# Tuning a helical minibinder against a CdiI immunity protein

A phenylalanine on one of the target's helices was the landmark of this site, which ran from there past a few tyrosines to a histidine-bearing loop and a cluster of acidic side chains. The target was a CdiI immunity protein domain-containing protein from Pseudomonadota, and the binder was an 87-residue miniprotein that met it with two helices.

Target sequence: MSEILEYFFDAYFHQDWREDYASSFKAVEDFAKFESIESKAKLVGALNDLLKKEDLPQNTINKLGGNFKPESEGMEVREWIIRVLEILCR

Starting binder: PSPEARERQEELMERLKELHQRLPALLAKADRREREDAKEYIRELLREITEAADILDEEPTEEDLDAVEEAADDIEEAVEELEEELA

Each round altered the baseline, meaning the best design up to that point. All structures and binding effects here came from calculation, not experiment.

## Round 1: D31->E

Binder D31, on helix 1, hydrogen-bonded to the backbone of target Q15 and lay against the like-charged D16. With glutamate, the design was predicted to bind far worse, and it could not be placed reliably. The longer acid may have aggravated the repulsion.

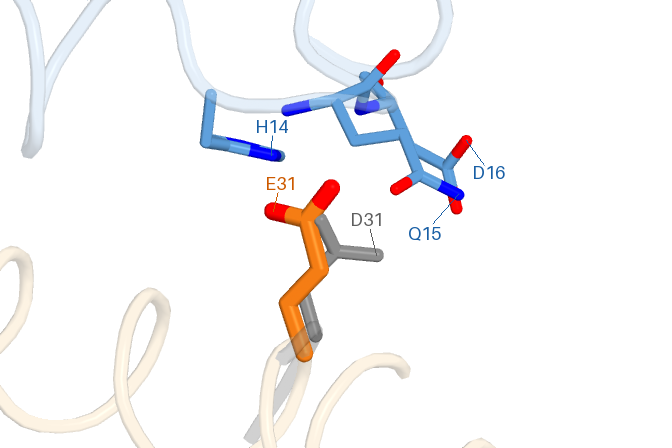
D31->E overlaid on the baseline pose, with the old side chain gray, the new one orange and target H14, Q15 and D16 blue. These views use one predicted model apiece and draw its polar contacts as dashes; only those that persist from model to model count as bonds in the text.

## Round 2: H20->F

On helix 1, binder H20 hydrogen-bonded to target D30 and leaned on F34. Phenylalanine was expected to hurt. The pose became uncertain, plausibly because the new ring had no polar atom to offer D30.

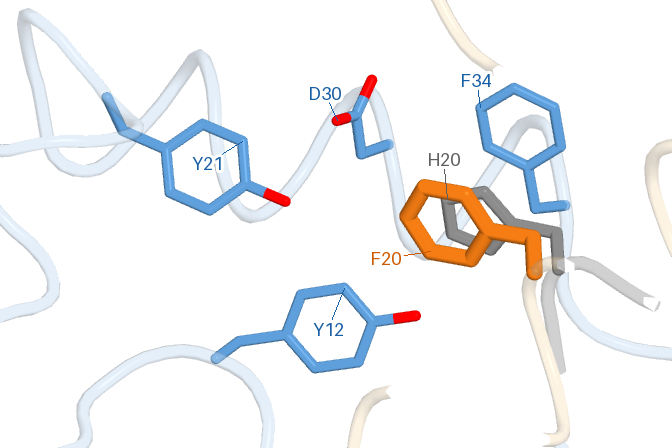
H20->F with target Y12, Y21, D30 and F34.

## Round 3: Q21->I

The next binder residue, Q21, hydrogen-bonded to the backbone of target F34 and touched E35. The isoleucine variant was predicted to bind far worse. No dependable complex emerged, and losing the backbone bond was a likely cause.

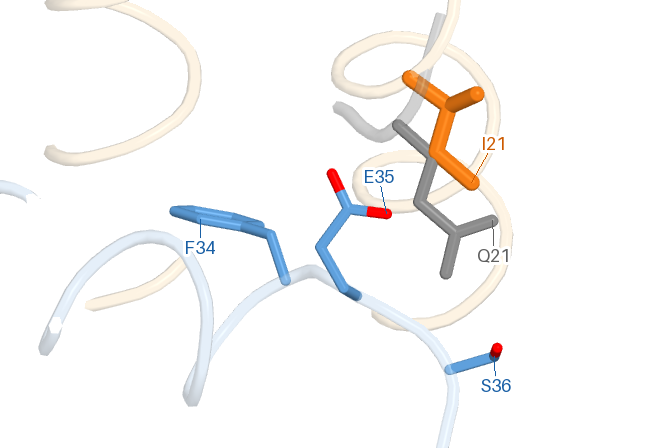
Q21->I beside target F34, E35 and S36.

## Round 4: L27->N

Binder L27, further along helix 1, rested against target H14. Asparagine was expected to hurt badly. The model settled on no clear pose, perhaps because a small polar amide covered the histidine ring poorly.

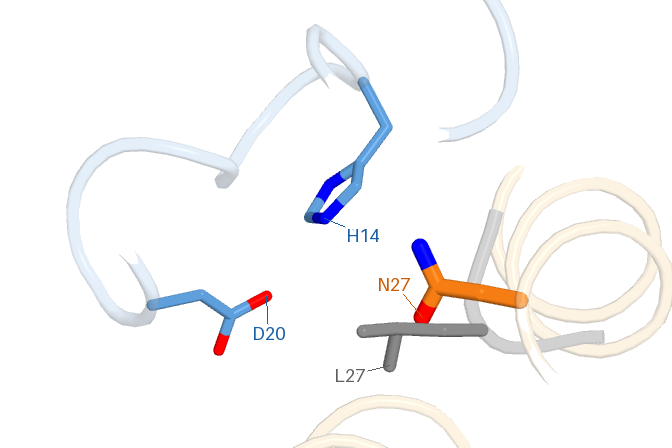
L27->N with target H14 and D20.

## Round 5: R32->P

Binder R32 formed a salt bridge from helix 1 to target D10. Predicted binding was far worse with proline, and the binder's placement was unresolved. Proline removed the charge and may also have distorted the helix.

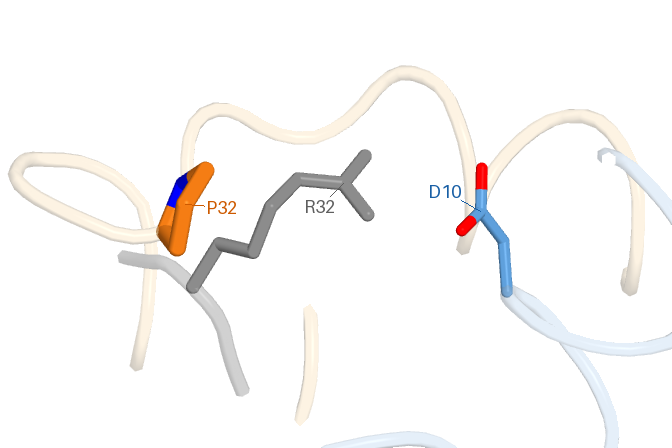
R32->P near target D10.

## Round 6: K17->M/R43->K

Binder K17 on helix 1 touched target F34, while R43 on helix 2 made salt bridges with target E19 and D20. Together, methionine and lysine were expected to hurt severely. With no trustworthy pose and neither change tested alone, the blame could not be divided.

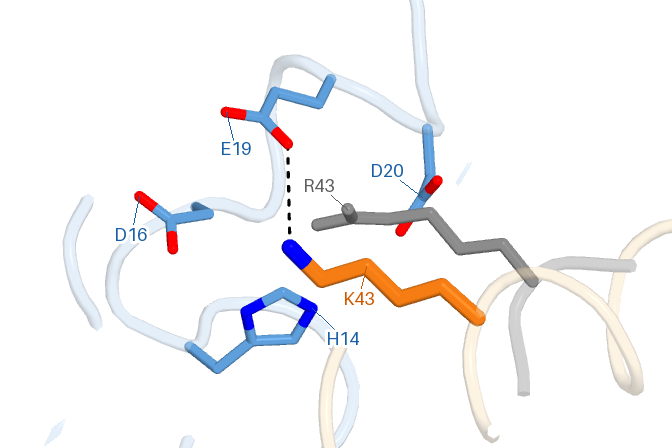
R43->K with target H14, D16, E19 and D20.

## Round 7: A28->Y

The methyl group of binder A28, on helix 1, sat against target D10. With tyrosine there, the design was predicted to bind far worse. Its pose was indeterminate, but a large ring probably did not fit so close an approach.

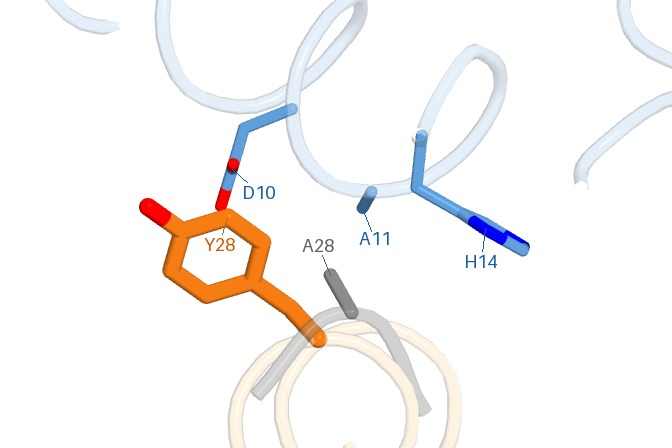
A28->Y overlaid on the baseline pose, with target D10, A11 and H14.

## Round 8: L27->F

Binder L27, the neighbour of target H14, now became phenylalanine. This was expected to hurt greatly, and it left the complex poorly defined. Since asparagine had also fared badly, the position seemed to prefer a medium-sized aliphatic group. The starting design remained the baseline.

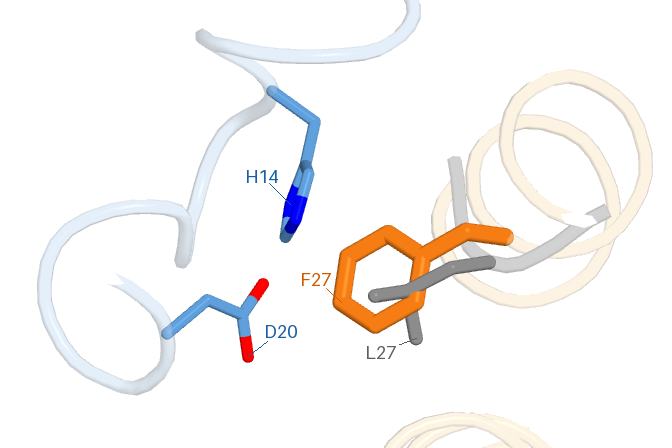
L27->F overlaid on the baseline pose, with target H14 and D20.

## Round 9: K39->Y

From helix 2, binder K39 made a salt bridge to target D16. The tyrosine variant was predicted to bind better and became the baseline.

Y39 lay against target D16 and hydrogen-bonded to both it and H14, suggesting that a rigid ring with a hydroxyl suited this loop better than a flexible charge. Binder D31 lost its bond to the target Q15 backbone but also escaped its close approach to D16. Further off, binder H20 gained target Y12, binder P24 traded Y12 for Y7, and binder D57 paired with target K33.

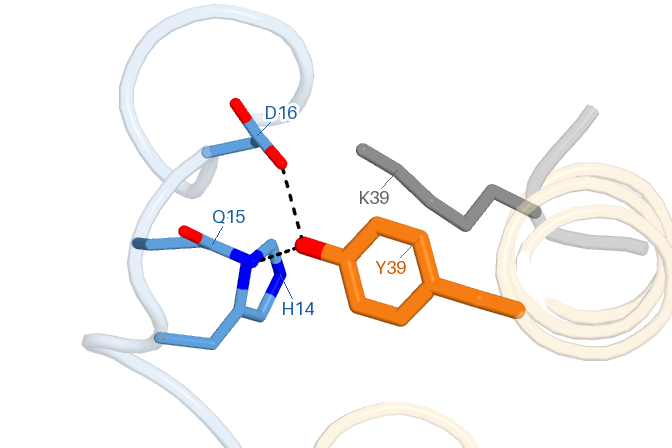
K39->Y with target H14, Q15 and D16.

## Round 10: D31->E

In the new baseline, binder D31 still hydrogen-bonded to target Q15, though not to its backbone. Glutamate was now predicted to bind far better, and it was kept.

E31 reached the backbone of target Q15 and nestled against that residue. Binder R43 added a salt bridge to target D16, and binder P24 regained Y12 while letting go of A11. The same change had been expected to hurt badly in round 1, so its value depended on Y39, which may have reseated the loop so that the extra length became useful.

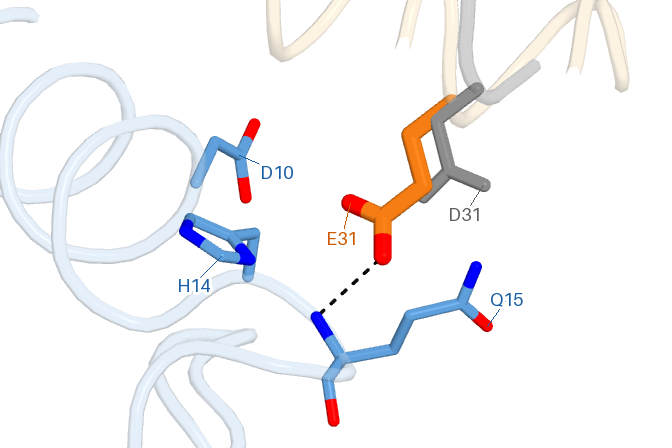
D31->E with target D10, H14 and Q15.

## Round 11: H20->F

Binder H20 now touched target Y12 as well as F34, and retained its hydrogen bond to D30. Phenylalanine was expected to hurt badly, and again no reliable pose resulted. Even among aromatic neighbours, the histidine's polar contact appeared to matter.

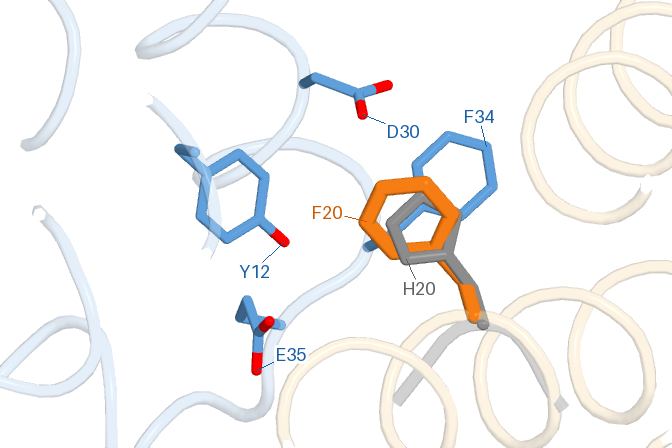
H20->F overlaid on the baseline pose, with target Y12, D30, F34 and E35.

## Round 12: K17->F/E31->D

Binder K17 lay against target F34, and binder E31 held the backbone of target Q15. The double variant was predicted to bind far worse. F17 still touched F34, but D31 bonded to Q15 without reaching its backbone, and binder R43 lost target D16. Undoing round 10 could account for the drop, leaving the effect of F17 unknown.

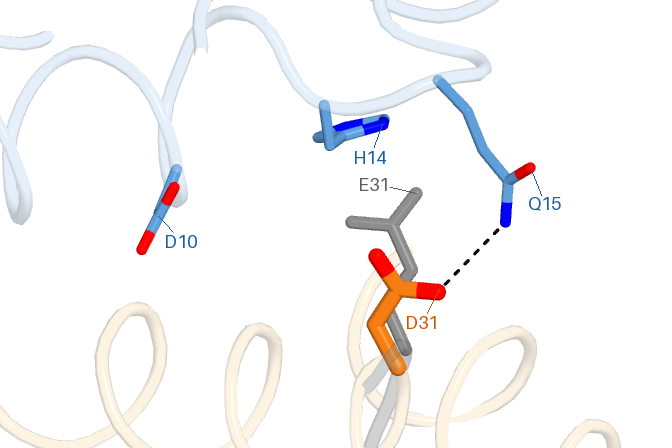
E31->D with target D10, H14 and Q15.

## Round 13: Q21->R

Binder Q21 still bonded to the backbone of target F34 and rested on E35. Arginine left predicted binding about the same, so glutamine stayed. R21 preserved the bond and spread across target F34, E35 and S36. Set beside the isoleucine result, this suggested that the hydrogen bond counted for more than added surface.

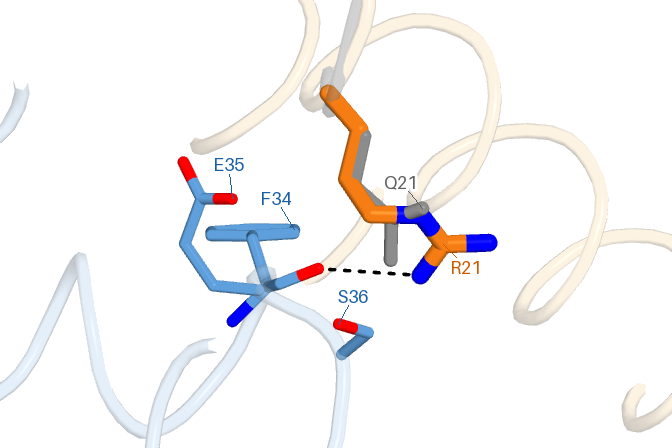
Q21->R beside target F34, E35 and S36.

## Round 14: E36->R

Binder E36, on helix 2, had no consistent target partner, although it had started out near target D16. Arginine was expected to help and was carried forward. R36 formed a salt bridge with D16, and reversing the charge probably made a better match for this acidic patch.

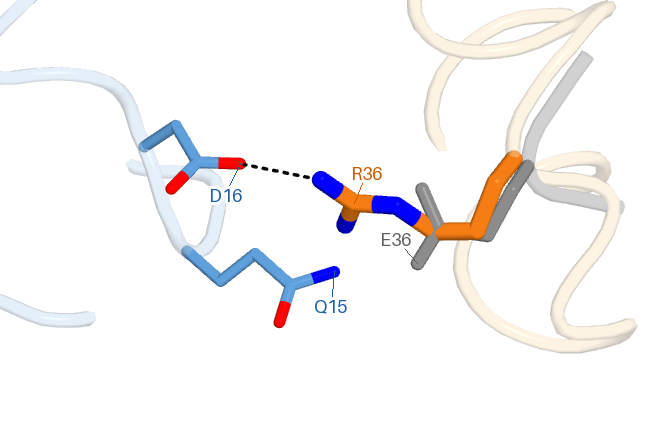
E36->R with target Q15 and D16.

## Round 15: P24->K/T50->V

Binder P24 on helix 1 touched target Y7 and Y12, while binder T50 on helix 2 hydrogen-bonded to target D30. With lysine and valine, the design was predicted to bind better, and both entered the baseline.

K24 lay along target Y7, A11 and Y12 and hydrogen-bonded to Y21 and the A11 backbone. V50 gave up the D30 bond for a nonpolar contact with target F34. Either change, or both, could have supplied the gain.

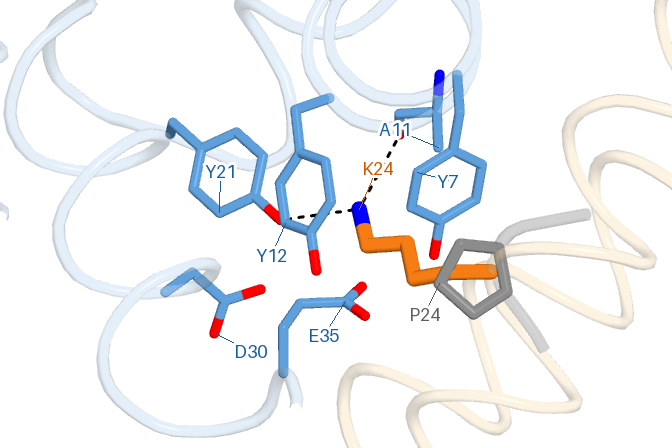
P24->K among target Y7, A11, Y12, Y21, D30 and E35.

## Round 16: R43->E

Binder R43 leaned on target H14 and formed salt bridges with D16, E19 and D20. Glutamate was expected to hurt severely. E43 hydrogen-bonded to H14, but the bridges vanished, its carboxylate sat near D20, and binder Y39 lost a hydrogen bond to D16. Exchanging attraction for repulsion was the likely explanation.

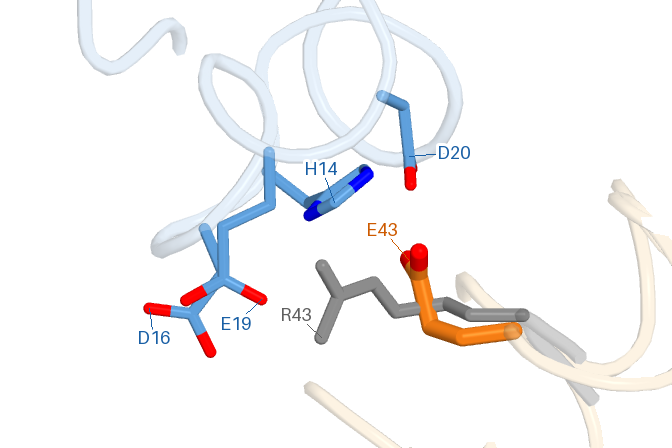
R43->E with target H14, D16, E19 and D20.

## Round 17: I49->T

Binder I49, on helix 2, was among the side chains surrounding target F34. Threonine was expected to make little difference, and isoleucine was retained. T49 made no lasting contact with the target, so the other residues around F34 presumably covered it well enough.

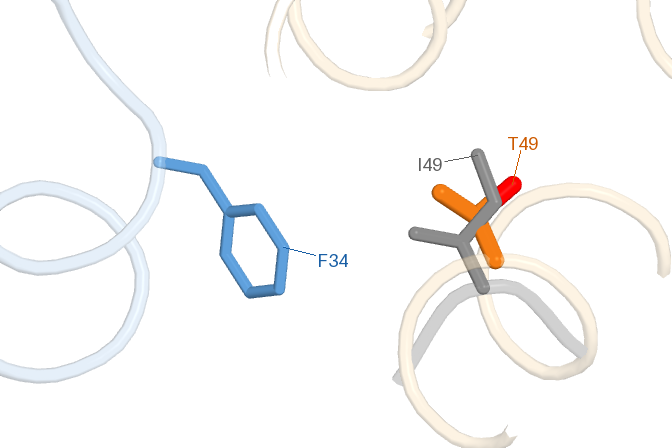
I49->T near target F34.

## Round 18: K24->F

Binder K24 touched target Y7, A11 and Y12 and bonded to Y21 and the A11 backbone. The phenylalanine variant was predicted to bind far worse. F24 still lay against Y7, A11 and Y12 but made no hydrogen bonds, and binder Q21 slipped off target E35. The lysine's amine thus seemed valuable, although the ring's bulk may also have contributed to the loss.

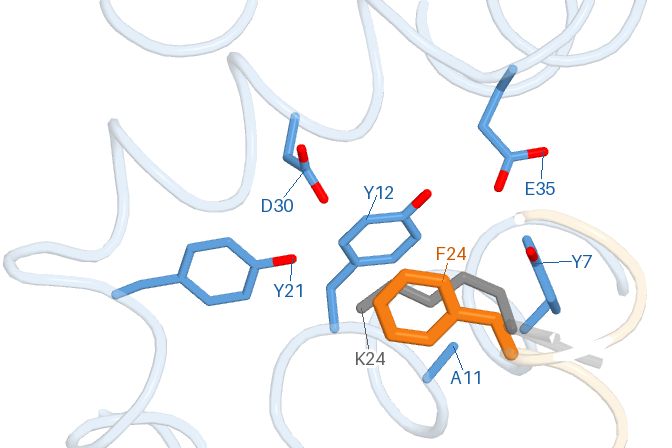
K24->F among target Y7, A11, Y12, Y21, D30 and E35.

## The final design: P24->K/D31->E/E36->R/K39->Y/T50->V

The best design was the baseline reached in round 15, which was predicted to bind far better than the start and had a confidently modelled interface.

Final binder: PSPEARERQEELMERLKELHQRLKALLAKAERRERRDAYEYIRELLREIVEAADILDEEPTEEDLDAVEEAADDIEEAVEELEEELA

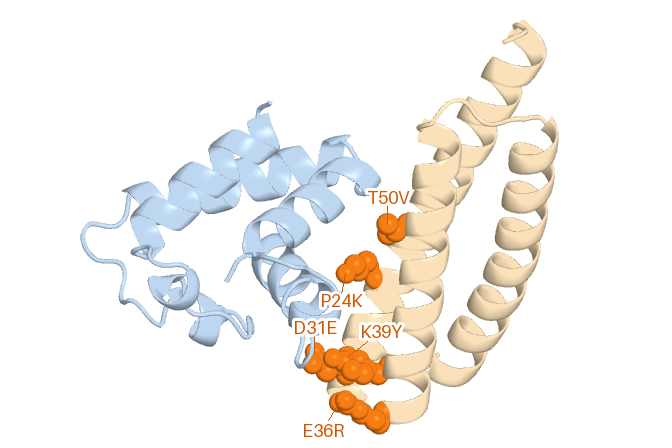
The final complex, with the target pale blue, the binder pale orange and side chains that differ from the start as orange spheres.

## What this target wanted from a binder

Along binder helix 1, the predictions favored side chains that combined close contact with a hydrogen bond: H20 to target D30, glutamine or arginine at 21 to the target F34 backbone, and K24 to target Y21 and the A11 backbone. They also favored keeping leucine at 27 and a small residue at 28. Binder K17, I49, V50 and A53 helped cover target F34, though position 49 tolerated threonine.

At the target's loop and acidic cluster, the models preferred binder Y39 against H14 and D16, binder E31 reaching the Q15 backbone once Y39 was present, and binder R43 facing D16, E19 and D20. Arginine at binder position 36 was also expected to help, although its salt bridge did not persist in the final model.

The predictions argued against phenylalanine at binder positions 20, 24 and 27, tyrosine at 28, isoleucine at 21, asparagine at 27, proline at 32 and an acid at 43. Despite the target's aromatic surface, they repeatedly favored keeping a hydrogen-bonding group on helix 1 over a purely hydrophobic replacement.